Scientist: The target is a group II intron maturase-specific domain-containing protein from Bacteroidota: MSKIAELLKLKLRGWINYYSKFRMSEMRKLFKVLHLRLTKWIRNKYRRFRKKPWYVGYKYLQQLSRDFPNLFEHWQYEGFRP

The starting antibody Fv is: VH: QVQLQQPGTDLVKPGASVKLSCKASGYTFTRYSMHWVKQRPGQGLEWIGNIQPYFGTVNQNEKFKNKATLTVDKSSSTAYMHLSSLTSEDSAVYYCAILGRKLNYWGQGTTLTVSS VL: DIVMTQSQKFMSTSVGDRVSVTCKASQNVDNLLAWYQQKPGQSPKALIYSASKRYSGVPDRFTGSGSGTDFTLTISDVQSEDLTEYFCEQYDSSRRTFGGGTKLEIK

A model of the two together, with the target as the first chain:
């Protein structure tokens, strides 16, 4: 596991700040799309993911949610995690 | 076991500033946001804000925007809240807390007294 | 801000009874509501999250119910240690807000 979280830190701050303004209940209907867009963004930023199946980038997002369960507040609750 | 250590009391004069501390142990500090909550005697709980220790992102109650500043020191696993321009209205118990689904734990609180 | 109202500040009950503490939100908060217990001189202790789910170690006599704007914490078979104060909290909005509290007293 490289220091991808460090490399993504500034970009993720922007996403965290933007989505922190929404009510958690508003994110229920959008959370699946959010996770797909984050996965696409991760895959586009790092060459090591571009040659791999989509789910490898998604698994990295799942690992982020385990390492930072409060990154998006909704990740703490059943049905919201990637 | 999770511990959030706060000093028990602090006595300060009006107009001064204070930096309240919350030392965390027993869990991975960077995994959970730290919340701060105010409780005046005989009154309810009032959320001040939170800070995510790894990303440094802060969400804060607008009421406290010019009163409280939240920071962390990751190397010591310590969260801080700086309160400025103290008045008697700032006399309260201040808690640090983890407000999560899997982990919900509150420090013992610091009783801040602002008196001349 | 979402205002959380606990209309009864005090409630009388007896050991062995069943008592219900209510909490009303000024706006729909789905099930994003927690209940806390606070004994005198102590910090709050979390009882319930997601309106109805108990935290680990919380006795079965504590049950939460409701969604939207109307929420209830029910204590069955009240014990003497339960005669203390209870707060609700919504965490739907980024600015968490708490109810004013309900203190249970001996009848």
């Amino acid at each position: 596991m490289s220091k991808i979280a460090e490399l993504l830190k500034l970009k993720l701050r922007g996403w965290i700040n933007y989505y922190s303004k929404f009510r958690m209940s508003e994110m229920r209907k959008l959370f699946k799309v959010l996770h797909l867009r984050l996965t696409k963004w991760i895959r586009n930023k790092y060459r090591r993911f571009r040659k791999k199946p989509w789910y490898v980038g998604y698994k990295y997002l799942q690992q982020l949610s385990r390492d930072f369960p409060n990154l998006f507040e909704h990740w703490q609750y059943e049905g919201f995690r990637p | 076991q999770v511990q959030l250590q706060q000093p028990g009391t602090d006595l300060v004069k009006p107009g001064a500033s204070v930096k309240l501390s919350c030392k965390a142990s027993g869990y991975t500090f960077t995994r959970y946001s730290m919340h701060w909550v105010k409780q005046r005697p005989g009154q309810g709980l009032e959320w001040i804000g939170n800070i995510q220790p790894y990303f440094g992102t802060v969400n804060q109650n607008e009421k406290f925007k010019n009163k409280a500043t939240l920071t962390v020191d990751k190397s010591s696993s310590t969260a801080y809240m700086h309160l400025s321009s103290l008045t008697s209205e700032d006399s309260a118990v201040y808690y640090c807390a983890i407000l999560g689904r899997k982990l919900n734990y509150w420090g013992q609180g610091t009783t801040l007294t602002v008196s001349s | 801000d979402i205002v959380m109202t606990q209309s009864q500040k005090f409630m009388s009950t007896s050991v062995g009874d069943r008592v219900s503490v209510t909490c009303k939100a000024s706006q729909n908060v789905d099930n994003l509501l927690a209940w806390y217990q606070q004994k005198p001189g102590q910090s709050p202790k979390a009882l319930i999250y997601s309106a109805s789910k108990r935290y680990s170690g919380v006795p079965d006599r504590f049950t939460g119910s409701g969604s939207g704007t109307d929420f209830t914490l029910t204590i069955s078979d009240v014990q003497s240690e339960d005669l203390t104060e209870y707060f609700c909290e919504q965490y739907d909005s980024s600015r968490r807000t708490f109810g004013g509290g309900t203190k249970l007293e001996i009848k």

Colleague: All structures and binding effects here come from prediction, with nothing measured in a laboratory.

Scientist: Numbering each chain sequentially, how does the VH Arg101Asn mutant bind compared with the starting template?

Colleague: This CDR-H3 arginine lies against target Gln76 and Tyr77 and forms a salt bridge with Glu78. The mutant is predicted to bind more tightly and becomes the template. Asparagine stays against Tyr77 and hydrogen-bonds to the backbones of Gln76 and Glu78. The pose shifts, VL Lys53 takes over the salt bridge, and the VH Thr30 backbone bonds to target Asn70. The shorter side chain may let the whole Fv settle better.

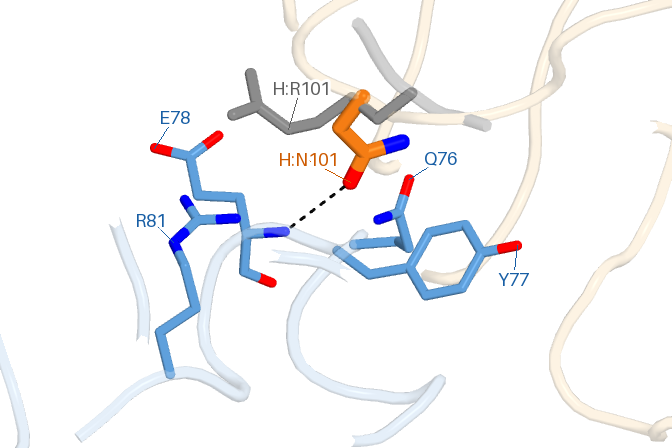
VH Arg101Asn beside target Gln76, Tyr77, Glu78 and Arg81, with the old side chain gray, the new one orange and target residues blue. In every panel, a dashed line is a polar contact in that particular model; the text goes by what most predictions agree on, which may be fewer bonds.

Scientist: Does VL Ser94Asp improve binding, or is it a liability?

Colleague: The serine, in CDR-L3, only grazes target Ser20. The mutation is predicted to be a severe liability, so the serine stays. No reliable bound arrangement emerges, which leaves the cause uncertain; the spot may not accommodate a charge or a larger side chain.

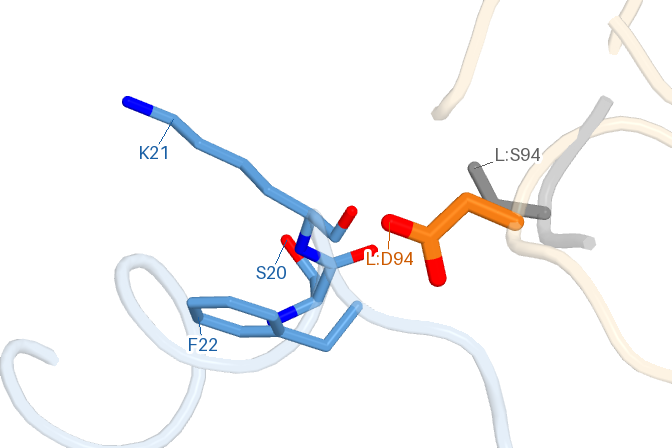
VL Ser94Asp laid onto the template's pose, near target Ser20, Lys21 and Phe22.

Scientist: Would VL Asn28Val outcompete the template?

Colleague: This CDR-L1 asparagine hydrogen-bonds to target Arg23 through its backbone. The mutant would be expected to lose, so the template stands. Valine keeps that bond, but distant contacts fade, those of VH Thr30, Arg31 and Phe55 with target Asn70, Asp67 and Lys9, respectively. The local contacts don't explain this, though a branched side chain might alter the loop's shape.

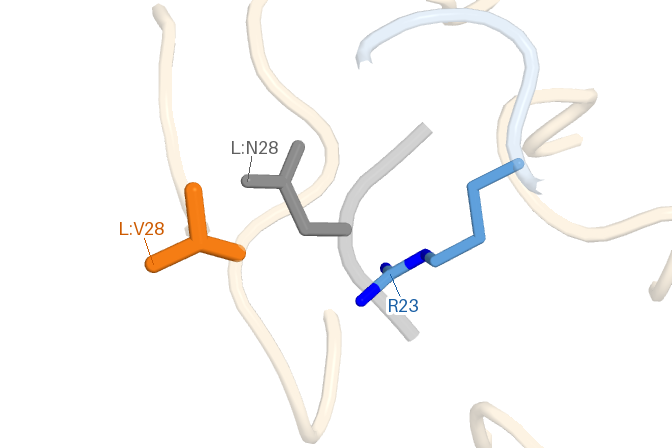
VL Asn28Val beside target Arg23.

Scientist: How does VH Arg31Leu compare?

Colleague: The CDR-H1 arginine rests against target Asp67 and Pro69, bonds to the Asp67 backbone, and reaches Gln76 through its own backbone. Predicted binding is about the same, and the arginine stays. Leucine lies against Phe68 and Pro69, while VH Ser33 replaces Thr30 as a partner for target Asn70. Nonpolar contact may make up for the lost polar bonds.

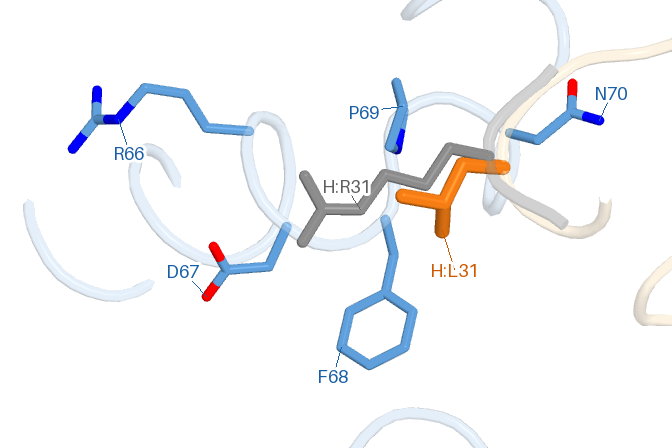
VH Arg31Leu with target Arg66, Asp67, Phe68, Pro69 and Asn70.

Scientist: Is VH Gln52Asn a help or a hindrance?

Colleague: The glutamine, in CDR-H2, just brushes target Lys9 and Asn70. The mutation improves predicted binding and joins Arg101Asn in the template. Asparagine hydrogen-bonds to both the side chain and the backbone of Asn70, and VL Asn31 picks up a bond to target Arg28. Being one carbon shorter probably puts the same amide group where Asn70 can use it.

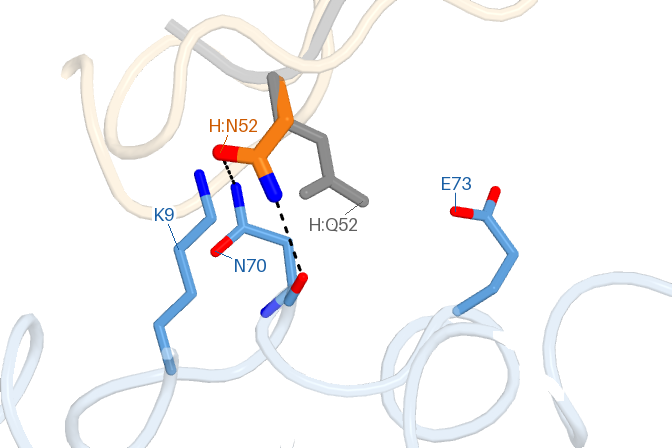
VH Gln52Asn with target Lys9, Asn70 and Glu73.

Scientist: Would VH Asn52Leu win against that template?

Colleague: It replaces the asparagine now bonded to target Asn70. The predictions suggest it would lose, so asparagine remains. Leucine touches Asn70, but its side chain cannot hydrogen-bond. VH Thr30 also lets go of Asn70, and VL Tyr49 of target Glu78, although VH Ser33 gains a bond to target Glu73. Since leucine is similar in size, the position seems to need a well-placed polar group.

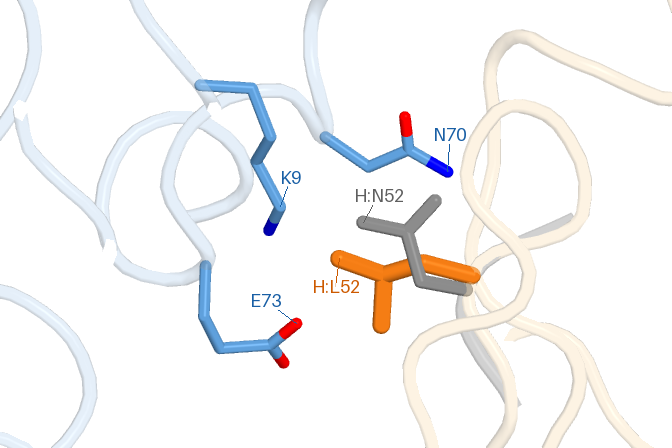
VH Asn52Leu with target Lys9, Asn70 and Glu73.

Scientist: How does the VL Asp92Glu mutant bind?

Colleague: This CDR-L3 aspartate forms a salt bridge with target Arg23 and hydrogen-bonds to the Met24 and Ser25 backbones and the Ser25 side chain. The mutant is modelled to bind about as the template does and isn't carried forward. Glutamate loses the salt bridge but keeps the hydrogen bonds, while small contacts elsewhere come and go. Met24 and Ser25 begin a helix, where exposed backbone NH groups welcome a carboxylate, and either acid can apparently supply one.

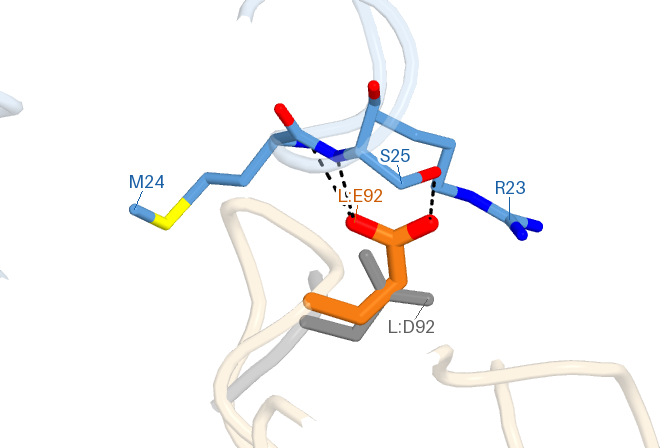
VL Asp92Glu with target Arg23, Met24 and Ser25.

Scientist: Does VL Lys53Arg help or hurt?

Colleague: The lysine, in CDR-L2, pairs with target Glu78. The change is predicted to be neutral, so lysine stays. Arginine makes the same salt bridge, though VL Tyr49 loses its hydrogen bond to Glu78. Either positive side chain seems adequate.

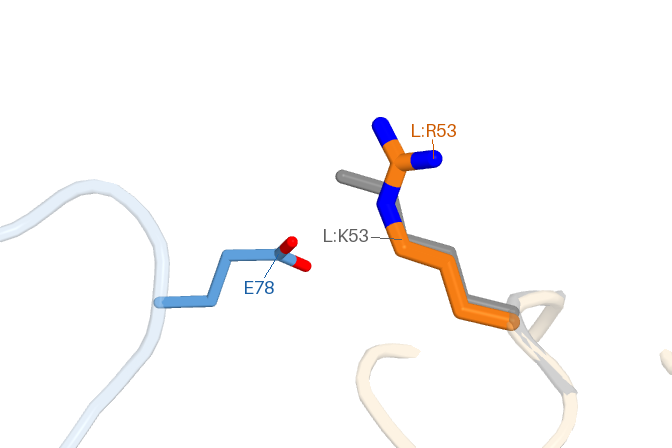
VL Lys53Arg beside target Glu78.

Scientist: Would VH Pro53Met outcompete the template?

Colleague: The CDR-H2 proline has only glancing contact with target Asn70. The designs look evenly matched in prediction, and the template is unchanged. Methionine hardly reaches Asn70 either. VH Ser33 gains bonds to target Asn70 and Glu73, while VL Tyr49 loses its bond to Glu78. The longer side chain appears to find nothing new to hold.

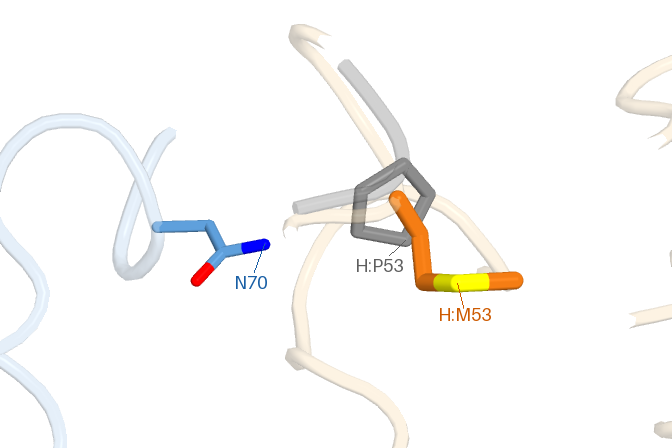
VH Pro53Met beside target Asn70.

Scientist: How does VH Tyr54Glu bind by comparison?

Colleague: In the template, this CDR-H2 tyrosine leans on target Ala5. Computed binding is much the same, and tyrosine is kept. Glutamate also touches Ala5, while bringing its negative charge close to target Glu6. That might repel, but water may screen it, and the aromatic ring seems dispensable.

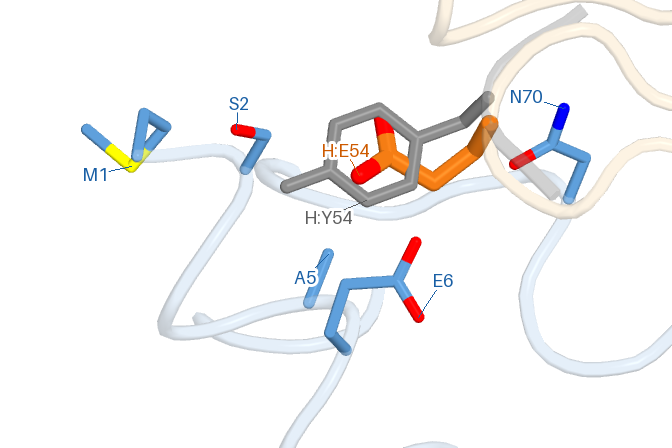
VH Tyr54Glu with target Met1, Ser2, Ala5, Glu6 and Asn70.

Scientist: Is VH Asn59Val an improvement or a liability?

Colleague: This CDR-H2 asparagine has no consistent contact with the target. The prediction is neutral, so the template stands. Valine just skims target Ser20. VH Arg31 and Ser33 gain bonds to target Asn70, and Ser33 to Glu73, while VL Asn31 loses its bond to target Arg28. The position is probably too peripheral to matter much.

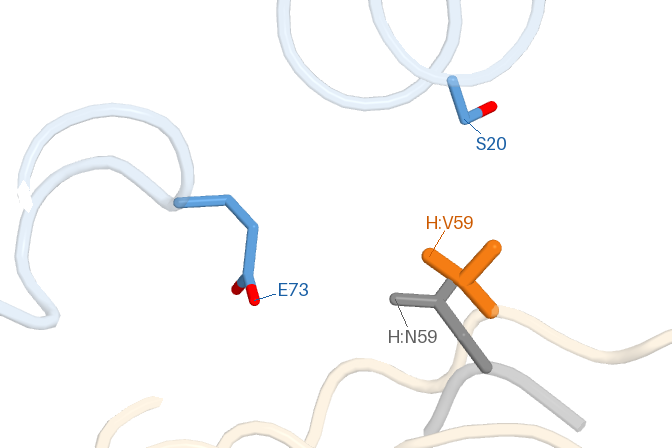
VH Asn59Val with target Ser20 and Glu73.

Scientist: Would VL Arg96Asn beat the template for the target?

Colleague: The CDR-L3 arginine hydrogen-bonds to target Tyr77. The mutant is expected to lose, and arginine stays. Asparagine makes no lasting target contact, and a new bond from VH Ser33 to target Glu73 doesn't compensate. The arginine's reach probably matters, and perhaps its charge too.

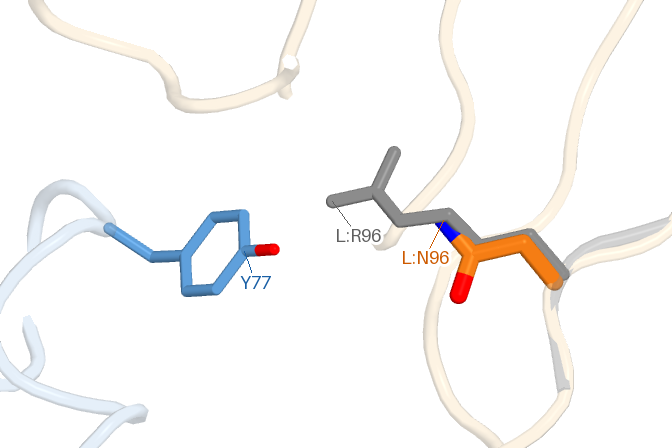
VL Arg96Asn beside target Tyr77.

Scientist: How does the VL Asp92Tyr mutant compare?

Colleague: It replaces the aspartate that engages target Arg23, Met24 and Ser25. It is predicted to bind far more weakly and is set aside. The complex can't be modelled with confidence, so there are no new contacts to read. A bulky, uncharged ring plausibly can't stand in for a carboxylate at the start of that helix.

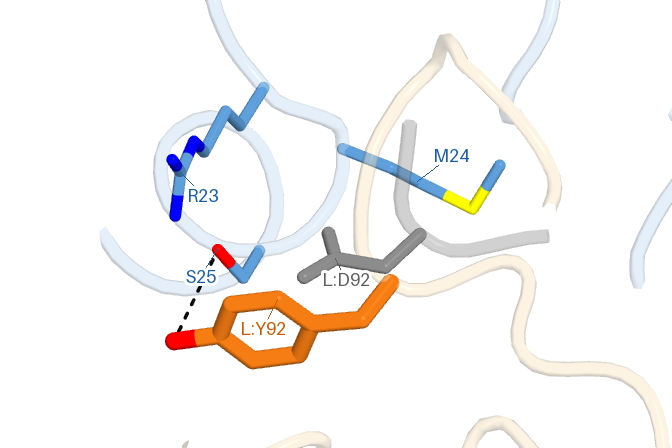
VL Asp92Tyr with target Arg23, Met24 and Ser25.

Scientist: Does VH Arg31Tyr improve binding or impair it?

Colleague: In the current template, the arginine touches target Asp67 and Pro69, with a salt bridge to Asp67 and a bond to its backbone. The predicted effect is neutral, so arginine is retained. Tyrosine covers the same residues and bonds to target Gln76 through its backbone, and VH Ser33 gains a bond to target Asn70. As with leucine, covering Pro69 may count for more than charge.

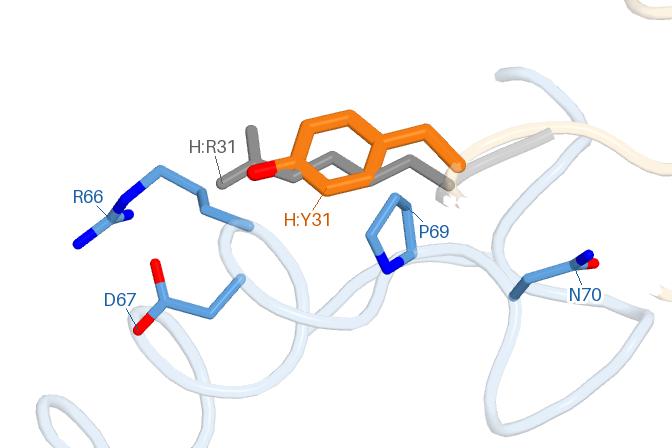
VH Arg31Tyr with target Arg66, Asp67, Pro69 and Asn70.

Scientist: Would VL Asp92Val outcompete the template?

Colleague: Again the starting point is the aspartate bonded to target Arg23, Met24 and Ser25. The mutant is predicted to lose by a wide margin, so aspartate stays. Valine touches Arg23 and Ser25 and keeps the backbone-to-backbone bond with Met24, but the salt bridge and side-chain hydrogen bonds vanish, and VL Leu32 slips off Ser25. Since glutamate does without the salt bridge, those hydrogen bonds look like the main loss.

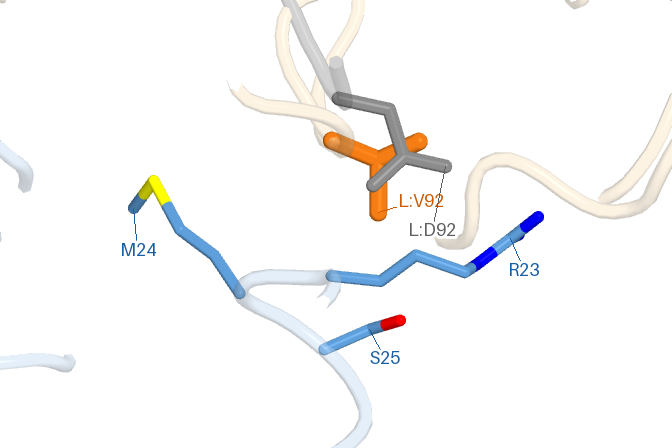
VL Asp92Val with target Arg23, Met24 and Ser25.

Scientist: Which design comes out best overall?

Colleague: VH Gln52Asn/Arg101Asn, with VL unchanged. It is predicted to bind far better than the starting Fv, though confidence in its modelled interface is only moderate.

Its sequence is: VH: QVQLQQPGTDLVKPGASVKLSCKASGYTFTRYSMHWVKQRPGQGLEWIGNINPYFGTVNQNEKFKNKATLTVDKSSSTAYMHLSSLTSEDSAVYYCAILGNKLNYWGQGTTLTVSS VL: DIVMTQSQKFMSTSVGDRVSVTCKASQNVDNLLAWYQQKPGQSPKALIYSASKRYSGVPDRFTGSGSGTDFTLTISDVQSEDLTEYFCEQYDSSRRTFGGGTKLEIK

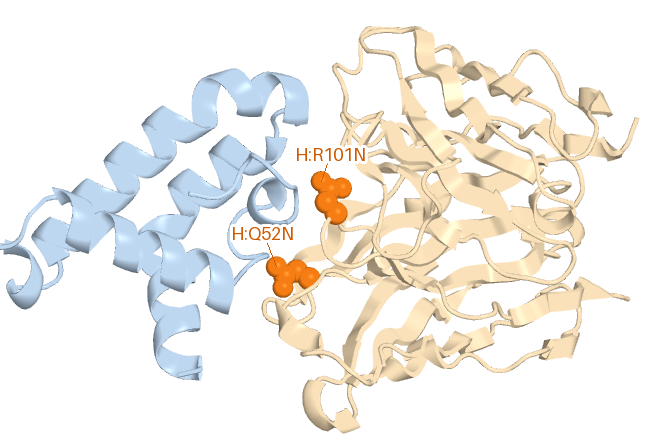
The whole final complex, with the target pale blue, the binder pale orange and the side chains that differ from the start as orange spheres.

Scientist: So what does this target want from a binder?

Colleague: The predictions favor polar side chains of the right reach. They call for an acid at VL 92, facing target Met24 and Ser25, and asparagine at VH 52 to pair with target Asn70. Along the target's Gln76 to Glu78 stretch, they favor asparagine at VH 101, arginine at VL 96, and lysine or arginine at VL 53. VL Asp30 against target Arg28 and VH Phe55 against target Lys9 and Leu71 also form part of the modelled interface, but no mutant tests them.

VH 31, 53, 54 and 59 tolerate the replacements tried, with no predicted gain. The changes to avoid most are tyrosine or valine at VL 92 and aspartate at VL 94, followed by leucine at VH 52, valine at VL 28 and asparagine at VL 96.